Researcher: The binder is an antibody Fv, and its target is a fungal NAD(P)-binding protein.

Target sequence: MASSIPVILCGRTEGIGAGVIEALKPEIEVIHFILTPEAGKNQIPALLKGDKNVLSDSGLGSKNYERTAEALLLGAGYSEEEIEEMREASKEVKGVPWLRPDTEKPAPPLGPEYGKALVARIKETMNGLAEKGEMGQDAVVWY

Starting design: VH: QVQLVQSGAEVKKPGASVKVSCKAFGYTFTRSAIHWVRQAPGQGLEWVGWILLYNGKINYAQKFQGRVTMTRDTSISTAYMELSRLRSDDTAVYYCARYDQQIFALDIWGQGTMVTVSS VL: DIQMTQSPSSVSASVGDRVTIACRASESVESALNWYQQRPGKAPQLLIYAADKLQSGVPSRFSGSGSGTDFTLTINSLQPEDFATYYCQQTLYVPSTFGGGTKLEIK

Predicted starting complex, target first:
């Protein structure tokens, strides 16, 4: 509520990602942005361990590496296999919730309205986790 | 099976209006958007707009602003596109297509509705 | 609006040939680029989404590549059913826009 929650954001497009990052403020700080599953397999475990020297392939994110992410947010466009590979690479590190979009819920087509819809759903889900004391879990959570 | 079935061909005079229907089968209609795309004879594909089916929100290409209206009736899983003040250069096949939000693409297309505008 | 330019506008080829079709965006669309096939008298069908991902049921002889502004659709070992018109589409920006099409004809 008072302080922002640091997170990692994974998305297939930087254009949408930039809008999402801005709309998540001030409640949620995206410290690091990841485009590809390959980058995710390498960078997510390092970031969750608190490595301050992780190189990003994106100009997005605050890059405030004095903070350690408390959740991982994903957009659509990642297969189950890709998600499993990223989670397997991170199995030996601190558990955080991995928020994935529930594609059974309606959303606008890709674009600015899509990003706004995802932000509203992410904030609602994150607030629910925080209220229930569930932010420390290692699980997929659907938004 | 998942499909979109459109209304039949129409012949109209300049200045008239046309309303094309697009009925969905085999999936949850309100989960997705419907895009409308037209194709003049011998020409390429031209985006007309989309309608988000759960709330009716629309987005039209600037070229069609003021002449196109997209609506839906969720009780019968049907989307509509109405084009008014028709001109001869509105002669085209009009397609509806489902937007798949997991892959960000038009994955299911209706068969098309030929609209001919002639005097 | 994002202008999508396809080249060539038409190409003649024989069964078994390898064909490439180019699509250029007037500014970066990242990987939000789809390819559609339209056989004569039929509605378009999705082939490739996200620049390089095959839609379910599409033969592996089709592949897509590129990001940013320059994209390519490749058909390896052309089959009789591949003679059609191919369209690219960007979906990152509104309005969504299509390329002008590339007609693939039998030689």

How does this design sit on the target?

Modeller: Numbering runs sequentially along each chain, not by an antibody scheme. VH gathers around a proline-rich target loop. VH Ala33, His35, Trp50 and Tyr99 surround target Pro109, while VH Leu52 and Tyr54 line target Pro106 to Pro108. VH Gln101 hydrogen-bonds to the loop's backbone, and VH Arg31 and Lys57 form salt bridges on either side. VL Glu30 and Leu92 meet a second patch, target Thr13 to Ile16, where a helix begins.

All structures and outcomes here come from computation, with no experiment behind them. Each mutant is ranked against the reference, meaning the best design so far.

Researcher: True or false: VH Y99M strengthens predicted binding.

Modeller: False; predicted binding gets much weaker. VH Tyr99 rests against target Pro109 and hydrogen-bonds to the backbone of target Leu110. The mutant has no reliable placement, but methionine lacks both the ring and the hydroxyl, so it probably does neither job well.

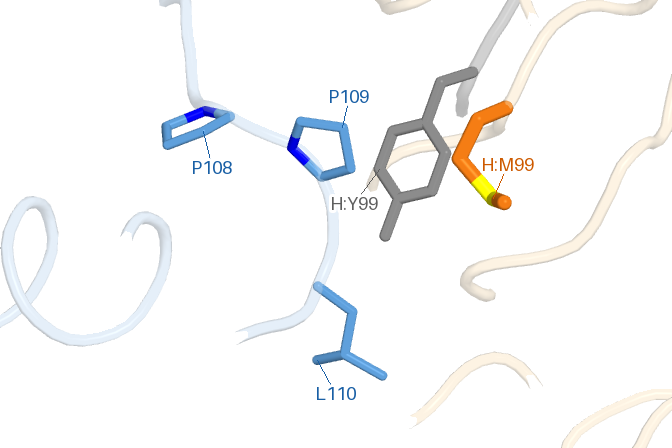
VH Y99M beside target Pro108, Pro109 and Leu110, with the old side chain gray, the new one orange and target residues blue. In every panel, a dashed line is a polar contact in that particular model; the description keeps to bonds found in a majority of the models.

Researcher: Explain what VH Q102P/VL L92W does to binding.

Modeller: It impairs modelled binding. In the reference, VH Gln102 touches target Thr103, and VL Leu92 lies against target Thr13 and Ile16. The new contacts are uncertain. Proline may constrain CDR-H3, or tryptophan may fit poorly, but the two effects cannot be separated.

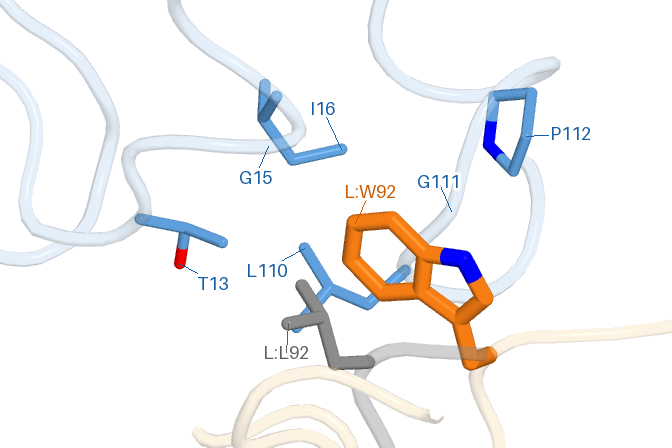
VL L92W with target Thr13, Ile16, Leu110 and their neighbours.

Researcher: I'm thinking about VL E30D. Worth it?

Modeller: Probably not; binding is predicted to fall. VL Glu30 touches target Thr13 and Glu14 and hydrogen-bonds to the backbone of target Glu14 and Gly15. Exposed amides at the start of a helix suit a carboxylate, even with another acid nearby. The mutant's position is unresolved, but aspartate keeps the charge and is one carbon shorter, which suggests that reach matters.

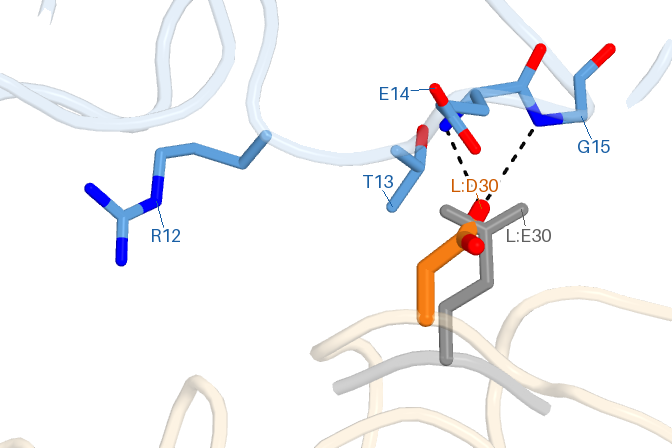
VL E30D beside target Arg12 to Gly15.

Researcher: State how VH Y99R alters the interaction.

Modeller: The predicted interaction is greatly diminished, and no dependable arrangement emerges. Arginine can donate hydrogen bonds, but its flexible, charged side chain is probably a poor substitute for an aromatic ring against target Pro109.

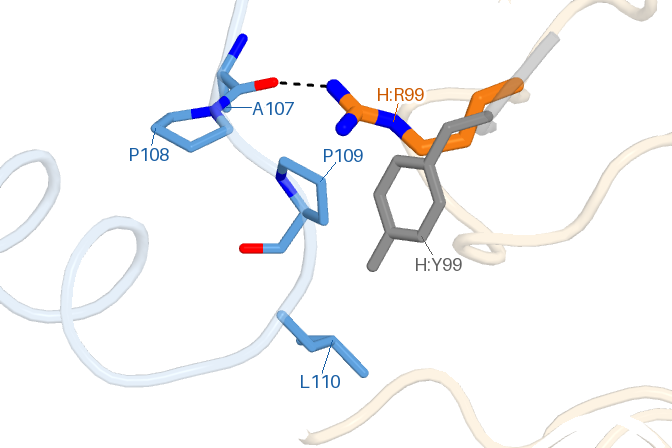
VH Y99R beside target Ala107 to Leu110.

Researcher: True or false: VH R31F improves predicted binding.

Modeller: False; binding is expected to weaken. Phenylalanine still touches target Glu104 but cannot form arginine's salt bridge, which likely explains the loss. The close approach of like charges between VL Glu30 and target Glu14 also disappears, without making up the difference.

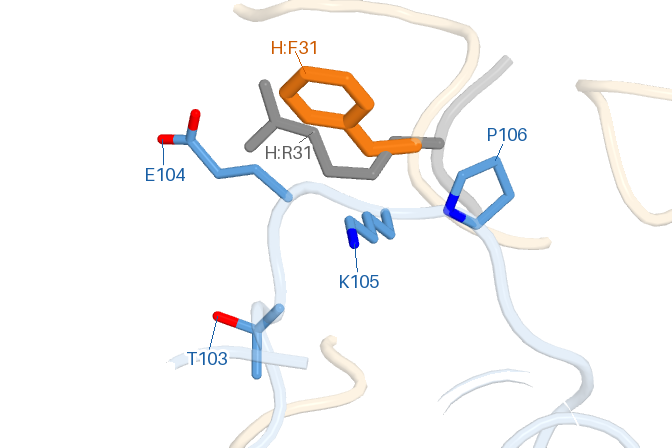
VH R31F with target Thr103 to Pro106.

Researcher: Explain the effect of VH Q102R.

Modeller: It enhances predicted binding, and this mutant becomes the reference. Both glutamine and arginine lie against target Thr103, so these contacts do not explain the gain. A positive charge near target Glu104 is one possible contribution.

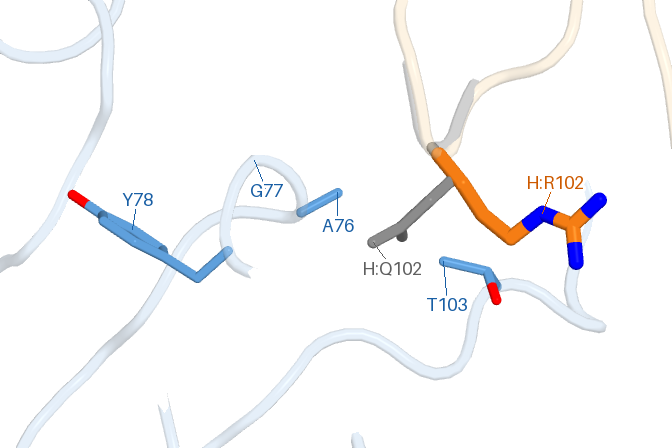
VH Q102R with target Ala76, Gly77, Tyr78 and Thr103.

Researcher: Would VH L52I be worth making?

Modeller: Probably not; a drop in binding is predicted. Leucine covers target Ala107 and Pro108, whereas isoleucine meets Pro108 and Pro109. The two are equal in size, so branching nearer the backbone seems to suit this stretch of loop less well.

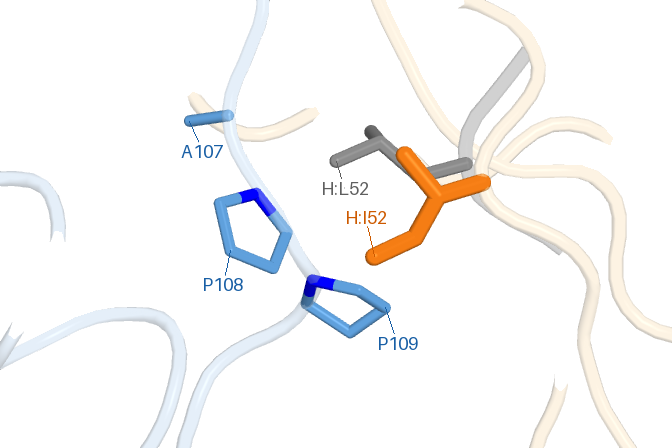
VH L52I beside target Ala107, Pro108 and Pro109.

Researcher: State how VH W50F/R102L affects the interaction.

Modeller: The modelled interaction is sharply diminished. In the reference, VH Trp50 spans target Pro108 and Pro109, and VH Arg102 touches target Thr103. The mutant cannot be placed with confidence. A smaller ring over the prolines, the loss of arginine, or both could be responsible.

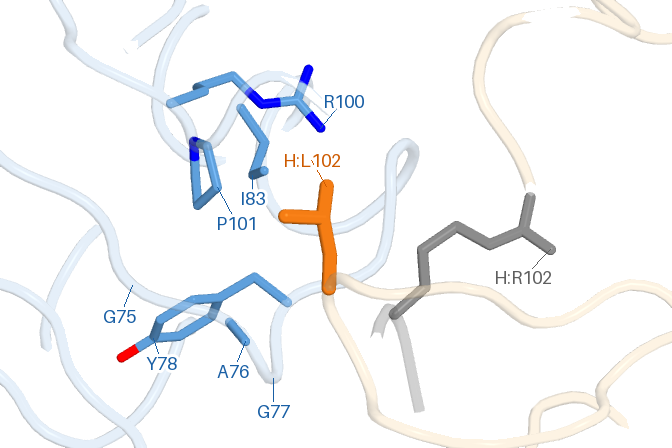
VH R102L among target residues including Ala76, Gly77, Tyr78 and Arg100.

Researcher: True or false: VH Y99V is predicted to tighten binding.

Modeller: False; computed binding is far weaker, with no trustworthy geometry. Valine is short and has no hydroxyl to offer the backbone of target Leu110. Since methionine and arginine also fare badly, the site appears to need tyrosine's combination of ring and hydrogen bond.

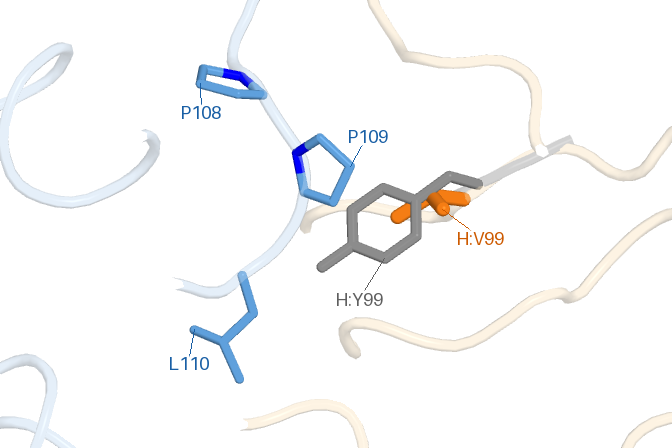
VH Y99V with target Pro108, Pro109 and Leu110.

Researcher: Explain what VL L92F does.

Modeller: It severely impairs predicted binding and leaves the new contacts undetermined. Leucine's branched chain may nestle against target Thr13 and Ile16 in a way a flat ring cannot. The earlier mutant with tryptophan here also loses ground, though less and with a second change, so bulk alone is an incomplete explanation.

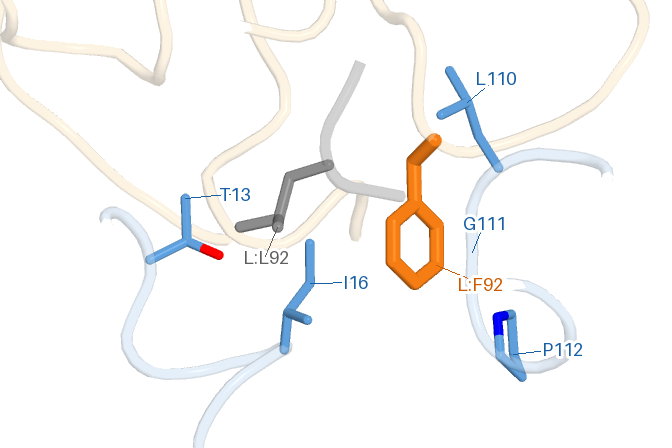
VL L92F with target Thr13, Ile16 and Leu110 to Pro112.

Researcher: I'm considering VH K57M. Worth it?

Modeller: Probably, yes. A gain in binding is predicted, and the change joins VH Q102R in the reference. Lysine forms a salt bridge with target Glu113, while methionine lies against both Glu113 and target Pro108. Salt bridges often yield little when water competes for them, so nonpolar contact with the proline may be worth more here.

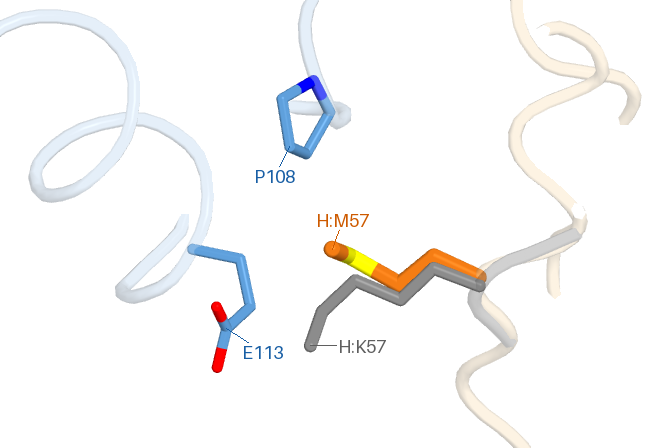
VH K57M with target Pro108 and Glu113.

Researcher: State how VH I34L alters the interaction.

Modeller: The predicted interaction is enhanced, and the change is carried forward. Neither residue keeps a consistent contact with the target, so the contacts offer no explanation. It might act indirectly by adjusting VH Ala33 and His35, which both touch target Pro109.

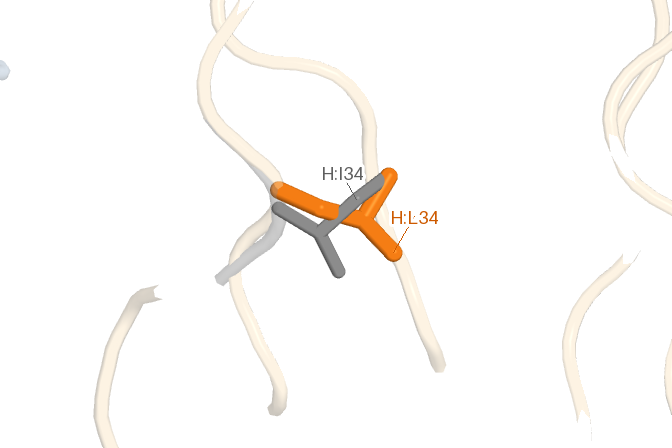
VH I34L, with no target residue near enough to be drawn.

Researcher: True or false: VH T30A/R31D strengthens modelled binding.

Modeller: False; modelled binding falls steeply, and the mutant's placement is uncertain. VH Thr30 only grazes target Pro106, whereas VH Arg31 pairs with target Glu104. Aspartate would set one negative charge against another. That is a plausible cause, although the alanine's share is unknown.

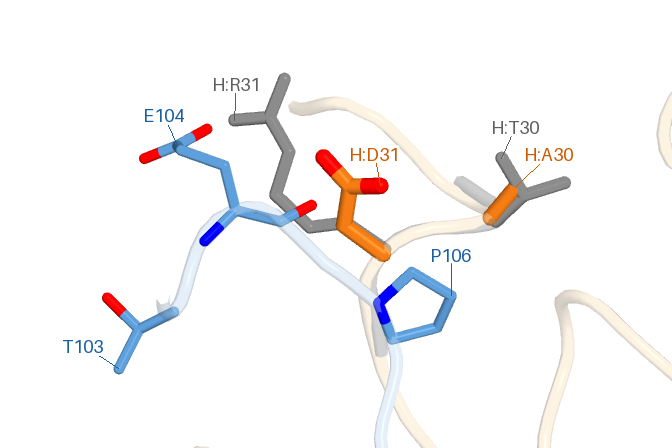
VH T30A/R31D laid onto the earlier design's pose, with target Thr103, Glu104 and Pro106.

Researcher: Explain what VL A32V/T91P does to binding.

Modeller: It enhances computed binding, and both changes enter the reference. Before and after, VL position 32 just brushes target Thr13 and Leu110, and VL position 91 lightly touches that same leucine. Elsewhere, VH Phe104 loses its contact with target Tyr114. None of this accounts for the gain. The pair may help shape the VL loops, but neither change can be credited alone.

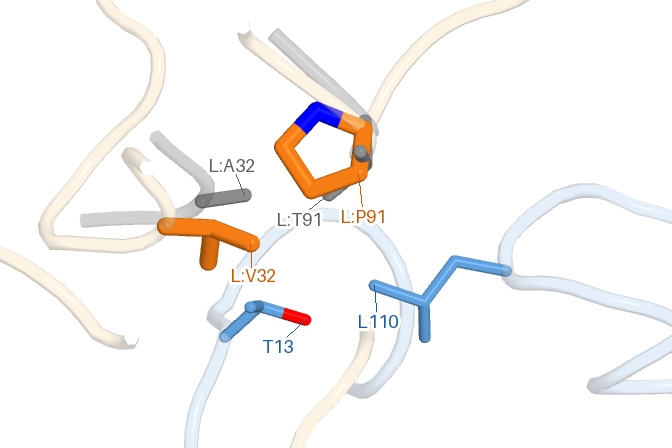
VL A32V/T91P with target Thr13 and Leu110.

Researcher: What about VH R31L/VL E30M? Is it worthwhile?

Modeller: Probably not; binding is predicted to fall a long way. The leucine touches target Glu104 and Lys105, but the salt bridge is gone. The methionine retains only target Thr13 and loses the backbone hydrogen bonds to target Glu14 and Gly15. Giving up polar anchors on both patches probably explains the drop, in unknown proportions.

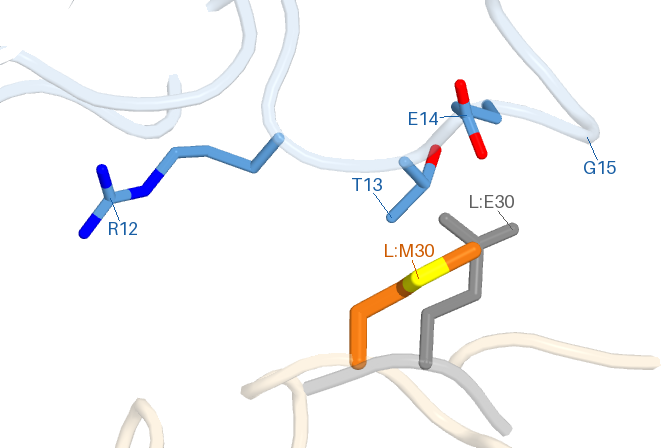
VL E30M beside target Arg12 to Gly15.

Researcher: State how VH R102G alters the interaction.

Modeller: The predicted interaction is diminished. In the current reference, VH Arg102 rests on target Thr103, hydrogen-bonds to it and forms a salt bridge with target Glu104. Glycine makes only glancing contact with target Gly77 and Thr103. Losing those bonds is the likely cost, perhaps along with a looser CDR-H3.

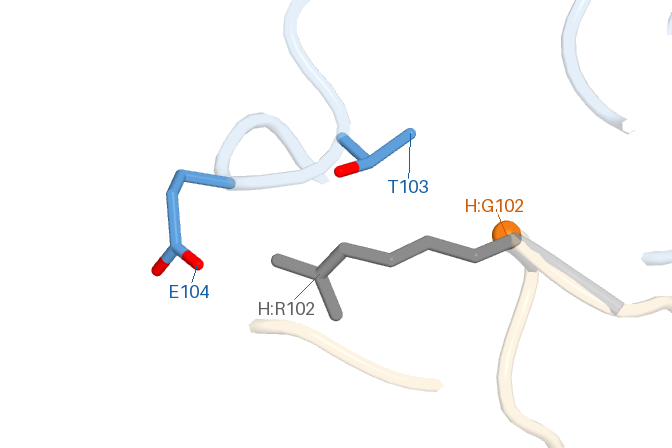
VH R102G with target Thr103 and Glu104.

Researcher: Which design ranks highest overall?

Modeller: The one carrying VH I34L/K57M/Q102R and VL A32V/T91P. Its predicted binding is far better than that of the starting design, and its interface is modelled with confidence.

Final design: VH: QVQLVQSGAEVKKPGASVKVSCKAFGYTFTRSALHWVRQAPGQGLEWVGWILLYNGMINYAQKFQGRVTMTRDTSISTAYMELSRLRSDDTAVYYCARYDQRIFALDIWGQGTMVTVSS VL: DIQMTQSPSSVSASVGDRVTIACRASESVESVLNWYQQRPGKAPQLLIYAADKLQSGVPSRFSGSGSGTDFTLTINSLQPEDFATYYCQQPLYVPSTFGGGTKLEIK

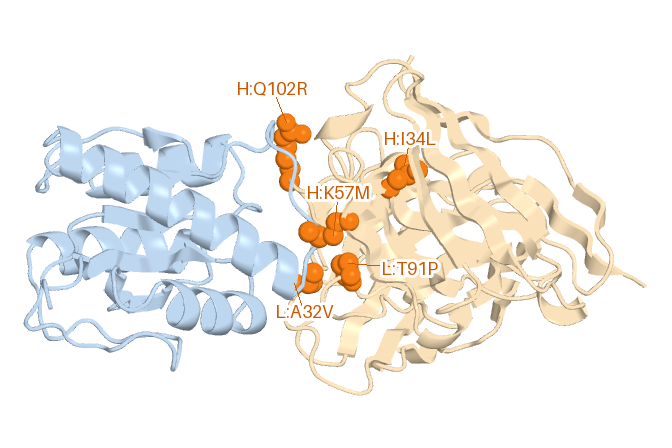
The whole final complex, with the target pale blue, the binder pale orange and side chains that differ from the start as orange spheres.

Researcher: What does this target want from a binder?

Modeller: The predictions favor a close aromatic and nonpolar fit around target Pro108 and Pro109, supplied by VH Tyr99, Trp50, Leu52 and Met57, with the tyrosine also bonding to the loop's backbone. They favor arginines at VH 31 and 102, facing target Glu104. At the start of the target helix, they prefer the reach and carboxylate of VL Glu30 and the aliphatic shape of VL Leu92. VH Leu34 and the VL Val32/Pro91 pair are also favored, despite little or no direct contact.

They argue against replacing VH Tyr99, removing either arginine, moving the branch at VH 52, shortening VL Glu30 or putting an aromatic ring at VL 92. Charged contacts need judging one by one: trading a salt bridge for nonpolar contact is predicted to help at VH 57 and to hurt at VH 31.